Q: The target is a DUF541 domain-containing protein: MTTYVITVPGTFTGGIEADTRARLGRALRPADPHETDLGSAEDLDTVNVNEDGTFTLHLTVEADNNKHAEQEARRLADEALRTVGLDENTAPLGPAVITGIDSQVH

The starting minibinder is: SRARIEARARAFAESVLEKVDKMTPAHLKGVLEEFRKFEKKYYSPKYLKLYSPETKALLDKLRDKMEKARKELNQ

The predicted pose of the binder on its target:
Amino acid sequence: MTTYVITVPGTFTGGIEADTRARLGRALRPADPHETDLGSAEDLDTVNVNEDGTFTLHLTVEADNNKHAEQEARRLADEALRTVGLDENTAPLGPAVITGIDSQVH
Amino acid sequence: SRARIEARARAFAESVLEKVDKMTPAHLKGVLEEFRKFEKKYYSPKYLKLYSPETKALLDKLRDKMEKARKELNQ
Repeated sequence: MTTYVITVPGTFTGGIEADTRARLGRALRPADPHETDLGSAEDLDTVNVNEDGTFTLHLTVEADNNKHAEQEARRLADEALRTVGLDENTAPLGPAVITGIDSQVH
Repeated sequence: SRARIEARARAFAESVLEKVDKMTPAHLKGVLEEFRKFEKKYYSPKYLKLYSPETKALLDKLRDKMEKARKELNQ
């Protein structure tokens, strides 16, 4: 198992309310706060939104290869969006890309 | 280690190069920001001297693609 950092780009077609953005960030984080302690403002980095409604999601996933990491990250992103009431019409996602490998030990 | 640094660079480049033609301008904006961070680190002289010729060629291709994408977004 390898730890991957995955970036998933997207667009909020109708914008995003601050409460919904906060809920999305929480849905993307592990439930255990100790797993997210990287010594920086990681919560602010999980969802990064630009003025024009474009955004990036940053996920950490465990997988046995690059392709599985990308697939798992996309699955988690889709699930998190659905959980906060968003879908492909309101938050269409682009392809997941690997932006980091071996970021932390388990 | 050298192998680990090269593997990180290849993973980024291969992933982005595979996906870039499928992205809209909106999606590319986020990827270009990630590339800017990657470029500062993995194209440094310190790291460039570590790469195999295949990795250097891959990174050259990535840079060309990202520059083309950047120009299109600035239009």

A: Every structure and change in binding described here is predicted, not measured.

Q: With p.Lys19Arg/p.Lys22Arg, does the binder become less sticky toward the target?

A: Yes, it is predicted to be less sticky, so the starting design remains the template. Binder Arg19 keeps lysine's salt bridge to target Glu70 and hydrogen bond to the Ala96 backbone, but loses its packing against Val97, perhaps because its broader tip fits less well. Binder residue 22 only grazes the target either way.

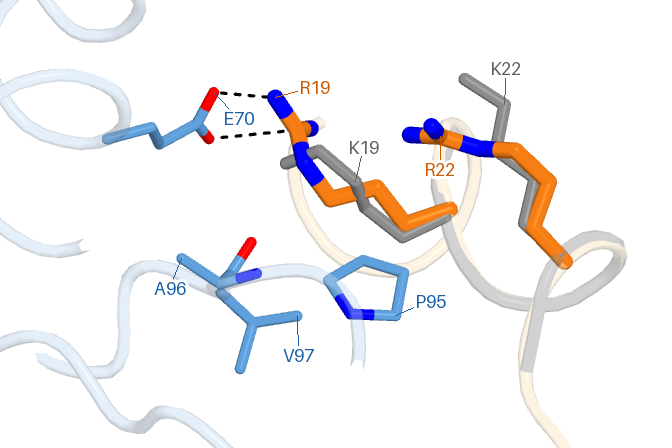
The p.Lys19Arg/p.Lys22Arg mutations, with old side chains gray, new ones orange, and target Glu70, Pro95, Ala96 and Val97 blue. Throughout, dashed lines are the polar contacts of just the one model drawn; the text follows the consensus of the predictions, so the two can differ.

Q: Does p.Arg4Leu/p.Ala26Thr reduce affinity?

A: No, predicted affinity stays about the same, and the template stands. Binder Thr26 hydrogen-bonds to target Thr11 and rests on Thr54, both of which alanine only brushed, while binder Leu4 just reaches target Ser103. These additions bring no evident benefit.

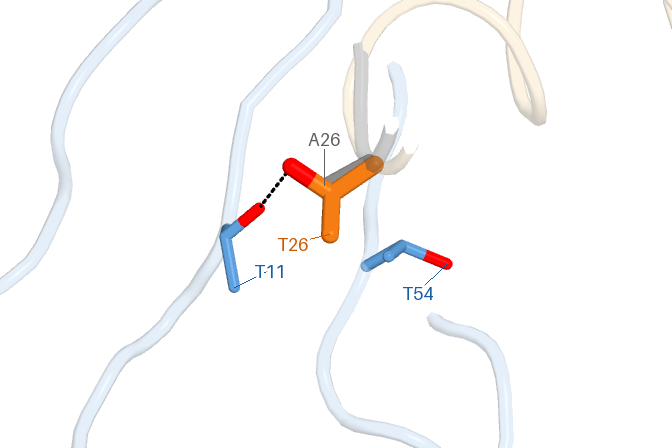
The p.Ala26Thr mutation beside target Thr11 and Thr54.

Q: Does the p.Arg8Tyr/p.Ser15Ala mutant lose affinity?

A: Yes, the predicted loss is large, with no reliable bound structure. In the template, binder Arg8 hydrogen-bonds to the backbone of target Ile101, and binder Ser15 to target Glu70 and the Ile98 backbone. Alanine lacks serine's hydroxyl, though either mutation could be responsible.

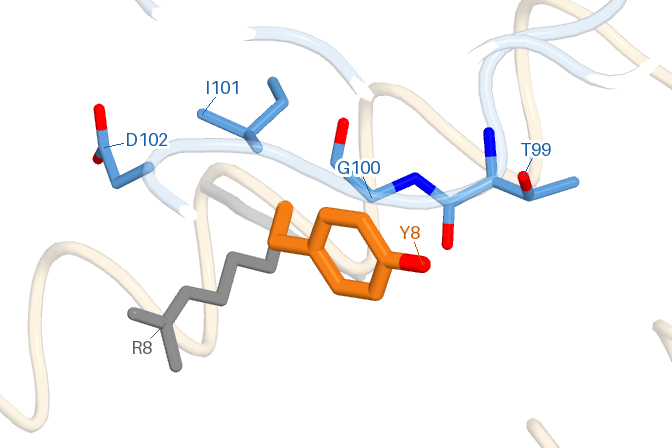
The p.Arg8Tyr mutation overlaid on the template's pose, near target Thr99 through Asp102.

Q: Which direction does binding move with p.Phe12Ile/p.Ser15Tyr?

A: Sharply downward in the prediction, leaving the binder's placement uncertain. Binder Phe12 normally lies against target Thr99. Tyrosine may be too bulky for binder Ser15's spot beside target Ile98, but the two effects cannot be separated.

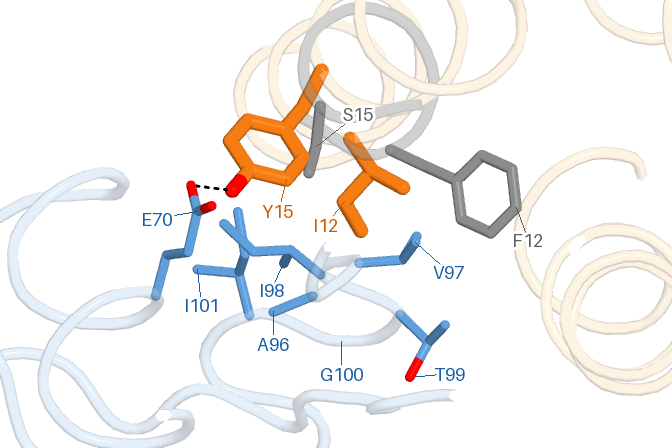
The p.Phe12Ile/p.Ser15Tyr mutations with target Glu70, Ile98 and Thr99.

Q: Is the interaction likely to be reinforced by p.Ala26Thr/p.Val31Asp?

A: No, it is predicted to be badly undermined, and no convincing complex emerges. Since binder Thr26 was tolerated earlier, suspicion falls on Asp31, which would put a charge where valine skims the target's nonpolar Pro9 and Val97.

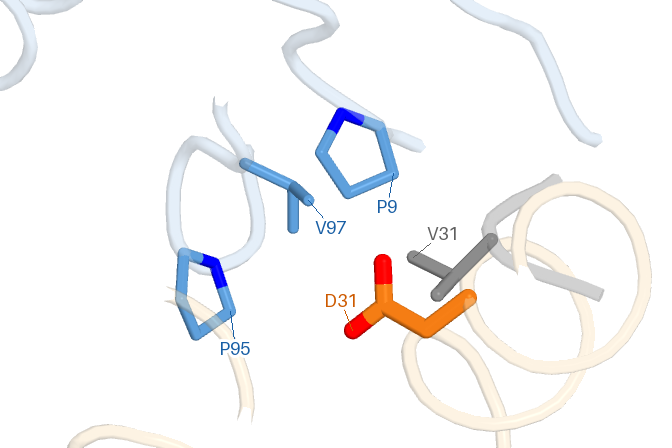
The p.Val31Asp mutation near target Pro9, Pro95 and Val97.

Q: Does p.His27Tyr/p.Lys29Asn/p.Glu34His make the binder less sticky?

A: Yes, far less by prediction, with no dependable pose. The template's second helix sets His27 against target Pro9, Gly10 and Gly94. Binder Lys29 pairs with target Asp52, and binder Glu34 hydrogen-bonds to target His58 while touching Thr7 and Thr99. Disturbing any of these could matter.

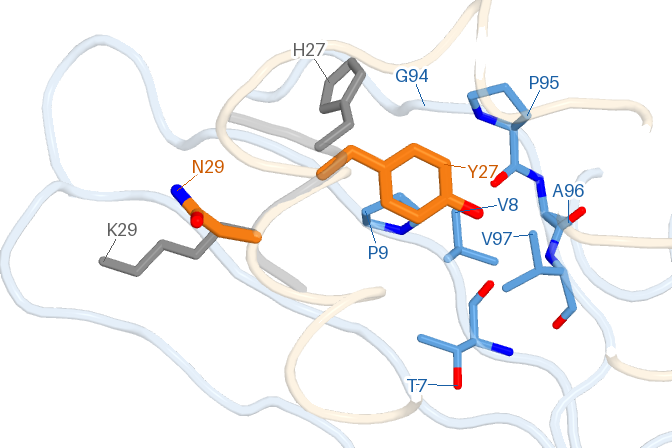
The p.His27Tyr/p.Lys29Asn mutations overlaid on the template's pose, with target Pro9, Gly94 and Pro95.

Q: Does p.Lys19Ala/p.His27Trp reduce affinity?

A: No, computed affinity is roughly unchanged, so the template stays. Binder Ala19 retains only target Pro95, giving up Glu70, Ala96 and Val97. The larger ring of binder Trp27 keeps histidine's contacts and adds target Leu93 and Pro95, so a gain may offset a loss.

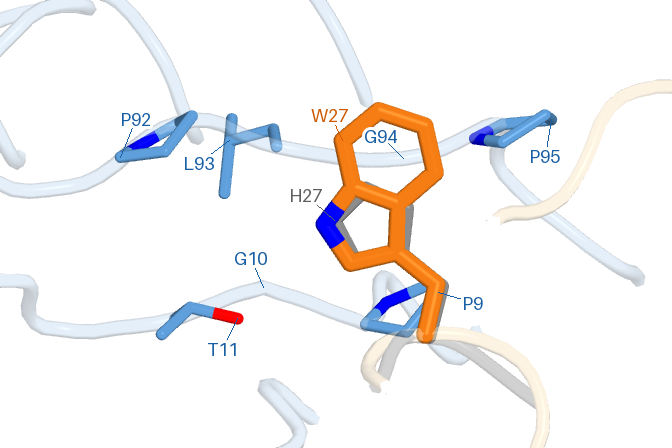
The p.His27Trp mutation with target Pro9, Gly10, Leu93, Gly94 and Pro95.

Q: Does the p.Ala11Gly/p.Glu34Lys mutant lose affinity?

A: Yes, a large loss is predicted, and its docking is unresolved. Glycine removes binder Ala11's methyl from target Ile101 and may loosen the helix, while lysine reverses the charge facing target His58.

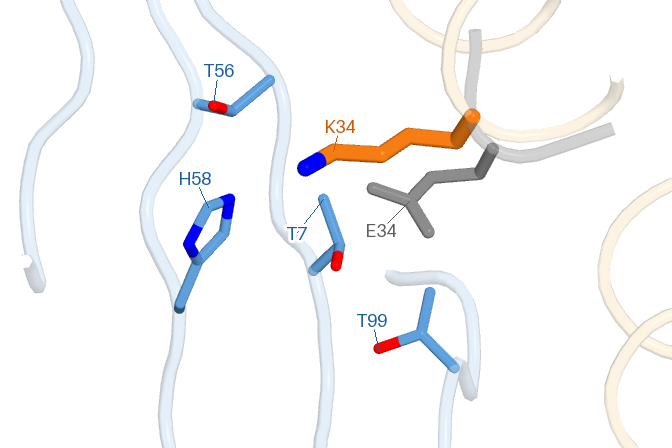
The p.Glu34Lys mutation near target Thr7, Thr56, His58 and Thr99.

Q: Which way does binding move with p.Arg4Ala/p.Ser15Asn?

A: Steeply downward, as modelled, with no trustworthy pose. Binder Arg4 has no stable target contact, making the loss of Ser15 the likelier cause. Asparagine is polar too, but may not reproduce serine's short-range hydrogen bonds.

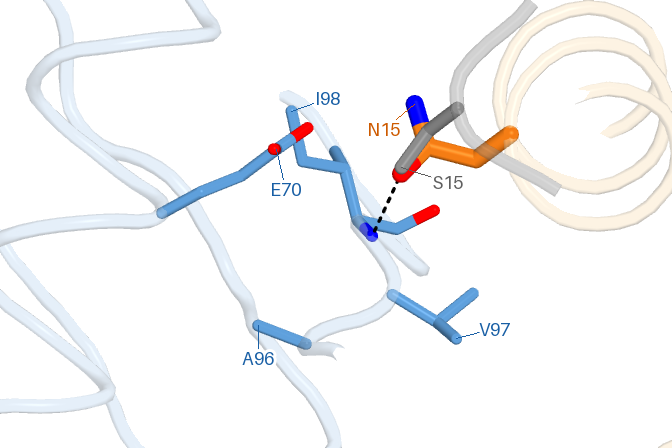
The p.Ser15Asn mutation beside target Glu70 and Ile98.

Q: Is p.His27Leu/p.Glu34Leu likely to reinforce the interaction?

A: No, it is expected to undermine it severely, and the binder cannot be placed reliably. Leucine offers neither a flat ring for target Pro9 and Gly10 nor a hydrogen bond for target His58, and either absence could explain this.

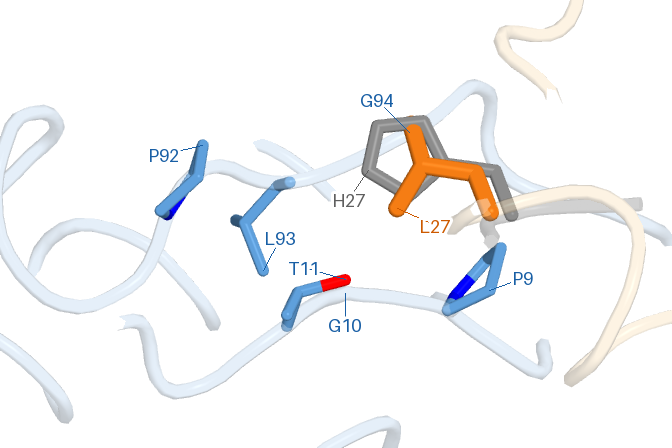
The p.His27Leu mutation with target Pro9, Gly10 and Gly94.

Q: With p.Ala11Tyr/p.Lys29Asn, is the binder less sticky?

A: Yes, it is predicted to be less sticky. Binder Tyr11 keeps alanine's contact with target Ile101 and adds Asn66, but binder Asn29 forfeits the salt bridge to target Asp52. The cost could lie in that loss or in accommodating tyrosine.

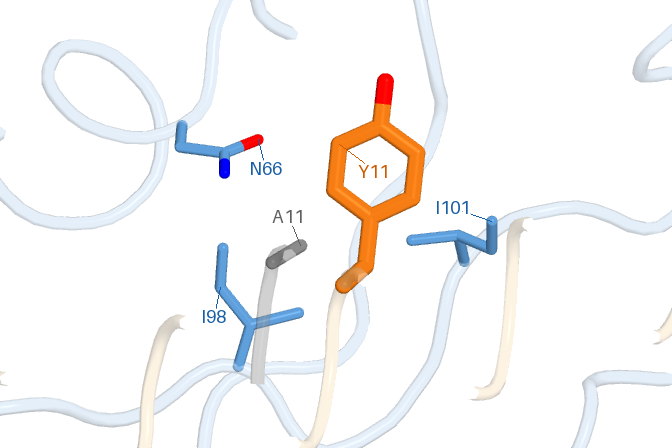
The p.Ala11Tyr mutation near target Asn66, Ile98 and Ile101.

Q: Does p.Phe12Tyr/p.Glu34Ala reduce affinity?

A: Yes, computed affinity falls greatly, with no clear bound arrangement. Tyrosine adds a hydroxyl to the ring lying on target Thr99, and alanine cannot hydrogen-bond to target His58. Every replacement of binder Glu34 has accompanied a collapse, though always alongside other mutations.

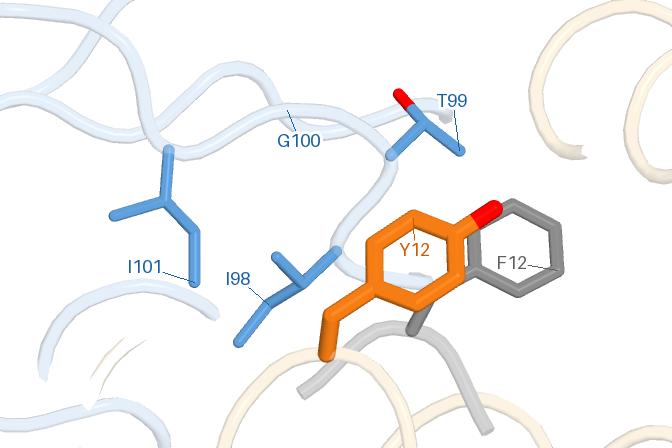
The p.Phe12Tyr mutation beside target Ile98 through Ile101.

Q: Does the p.Arg8Glu/p.Phe12Ile/p.His27Trp mutant lose affinity?

A: No, it gains predicted affinity and becomes the template. Binder Ile12 lies along the target strand from Ile98 to Ile101, where phenylalanine engaged only Thr99, and binder Trp27 again reaches target Leu93 and Pro95. Binder Glu8 still touches target Ile101 but hydrogen-bonds to Ser103 instead. Broader packing plausibly helps, though no mutation can take sole credit. Ile12's earlier poor showing now looks attributable to its partner, p.Ser15Tyr.

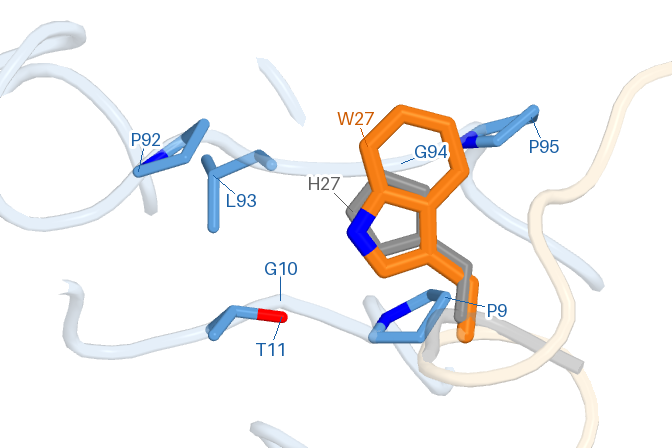
The p.His27Trp mutation among target Pro9, Gly10 and Pro92 through Pro95.

Q: Which direction does binding move with p.Glu8Phe/p.Glu18Lys?

A: Predicted binding stays about flat, and the template holds. Binder Phe8 touches target Ile101 and Ser103 without glutamate's hydrogen bond. Binder Lys18 sheds both a repulsion from target Glu70 and a salt bridge to target Lys67, which may cancel out.

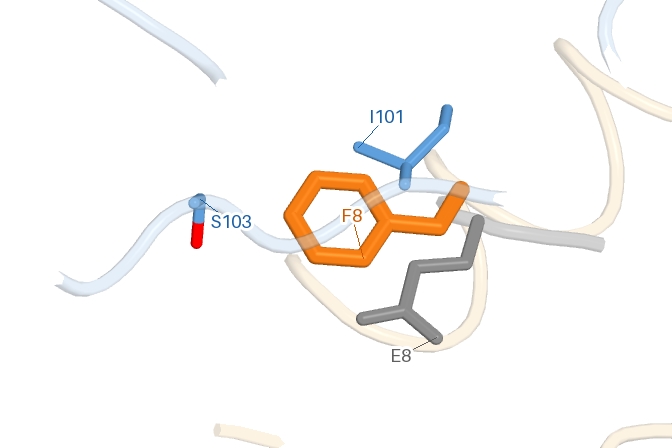
The p.Glu8Phe mutation beside target Ile101 and Ser103.

Q: Is the interaction likely to be reinforced by p.Ile12Lys/p.Trp27Thr/p.Gly30Asp?

A: No, it is predicted to be greatly weakened, with no credible pose. Lysine puts a charge where binder Ile12 lines the target strand, threonine removes the ring covering target Pro9, and aspartate adds another charge near target Thr56. Each could hurt.

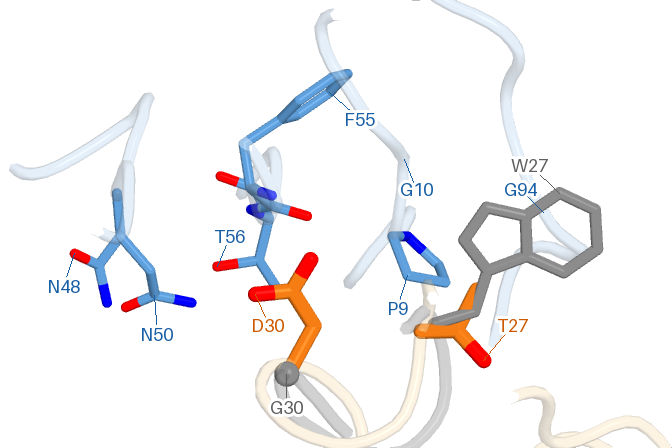
The p.Trp27Thr/p.Gly30Asp mutations overlaid on the template's pose, near target Pro9, Gly10, Asn50 and Thr56.

Q: Does p.Val31Ile/p.Lys37Arg leave the binder less sticky?

A: No, it is modelled as stickier, and this mutant becomes the template. Binder Ile31, a carbon larger, settles on target Pro9, which valine only skimmed. Binder Arg37 forms a salt bridge with target Glu42 and leans on Leu44, where lysine had no lasting contact. Either extension may contribute.

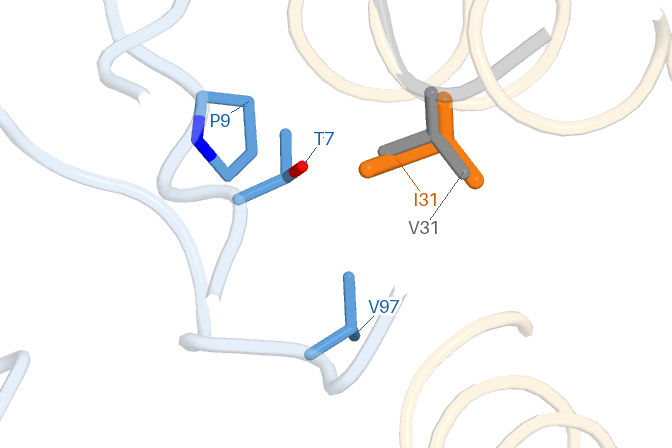
The p.Val31Ile mutation with target Thr7, Pro9 and Val97.

Q: Does p.Lys19Asn/p.Gly30Leu reduce affinity?

A: No, it raises predicted affinity, and both mutations enter the template. Binder Asn19 swaps the salt bridge to target Glu70 for a hydrogen bond, keeps Pro95 and Ala96, and avoids lysine's repulsion from target Lys67. Binder Leu30 rests against target Thr56, which glycine hardly reached. These gains apparently outweigh the losses, including binder Lys29's salt bridge to target Asp52.

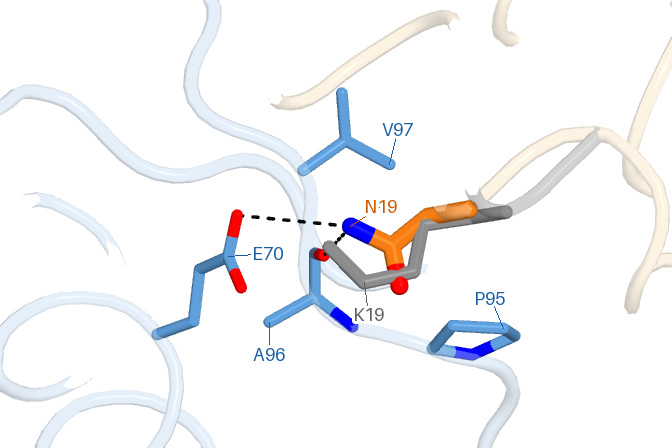
The p.Lys19Asn mutation near target Glu70, Pro95, Ala96 and Val97.

Q: Does the p.Ile12Phe/p.Asn19Lys mutant lose affinity?

A: Yes, restoring these starting residues lowers predicted affinity, so the template is kept. Binder Phe12 holds target Thr99 but loses Ile98 and Gly100. Binder Lys19 regains its salt bridge to target Glu70, which evidently cannot rescue the pair.

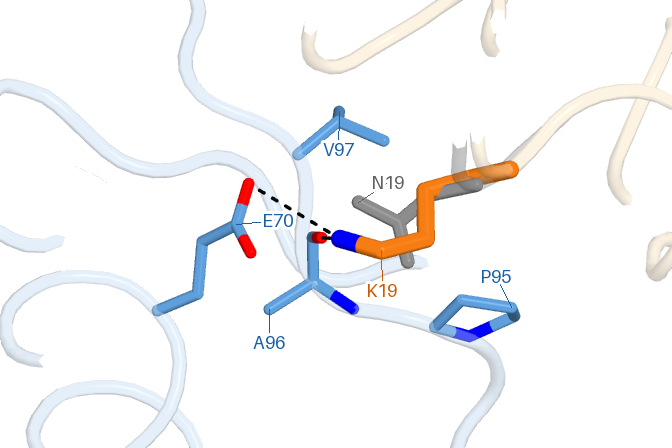
The p.Asn19Lys mutation with target Glu70 and Pro95 through Val97.

Q: Which way does binding move with p.Phe38Leu/p.Lys41Arg/p.Asp60Glu?

A: Essentially nowhere in the prediction, so none is carried forward. Binder Leu38 gains contact with target Thr99, while binder residues 41 and 60 remain unengaged. Losses elsewhere, such as binder Ile31 leaving target Thr7, may balance the gain.

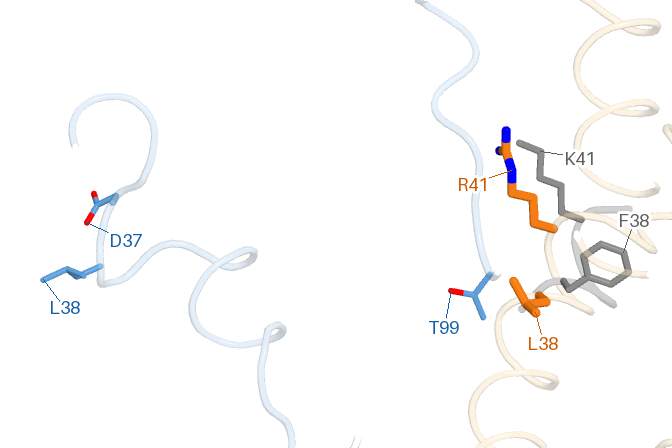
The p.Phe38Leu/p.Lys41Arg mutations with target Asp37, Leu38 and Thr99.

Q: Which design is best overall?

A: The template carrying p.Arg8Glu/p.Phe12Ile/p.Lys19Asn/p.His27Trp/p.Gly30Leu/p.Val31Ile/p.Lys37Arg is predicted to bind far better than the start, with a confidently modelled interface.

Its sequence is: SRARIEAEARAIAESVLENVDKMTPAWLKLILEEFRRFEKKYYSPKYLKLYSPETKALLDKLRDKMEKARKELNQ

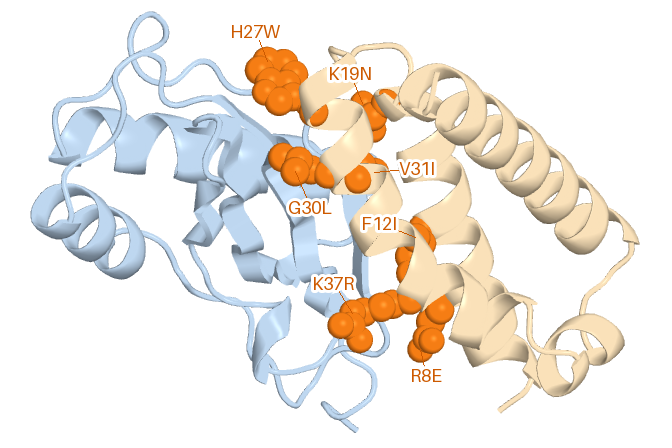
The final complex, with the target pale blue, the binder pale orange and side chains differing from the start as orange spheres.

Q: What does this target want from a binder?

A: The predictions favor two helices combining close nonpolar packing with well-placed hydrogen bonds. On the binder's first helix, they favor branched Ile12 along target Ile98 to Gly100, small Ser15 bonding to target Glu70 and the Ile98 backbone, and neutral Asn19 bonding to target Glu70 and the Ala96 backbone.

On the second, they favor Trp27's broad ring against target Pro9, Gly10, Leu93 and Gly94, aliphatic Leu30 and Ile31 against target Thr56 and Thr7, and Glu34 bonding to target Thr7 and His58. Binder Arg37 is less certain, since its salt bridge does not persist in the final model, and binder positions 4, 8, 18 and 26 appear tolerant.

The predictions argue against replacing binder Ser15 or Glu34, or putting charges at binder positions 12, 30 or 31. Because the mutations come in groups, each single-residue preference remains an inference.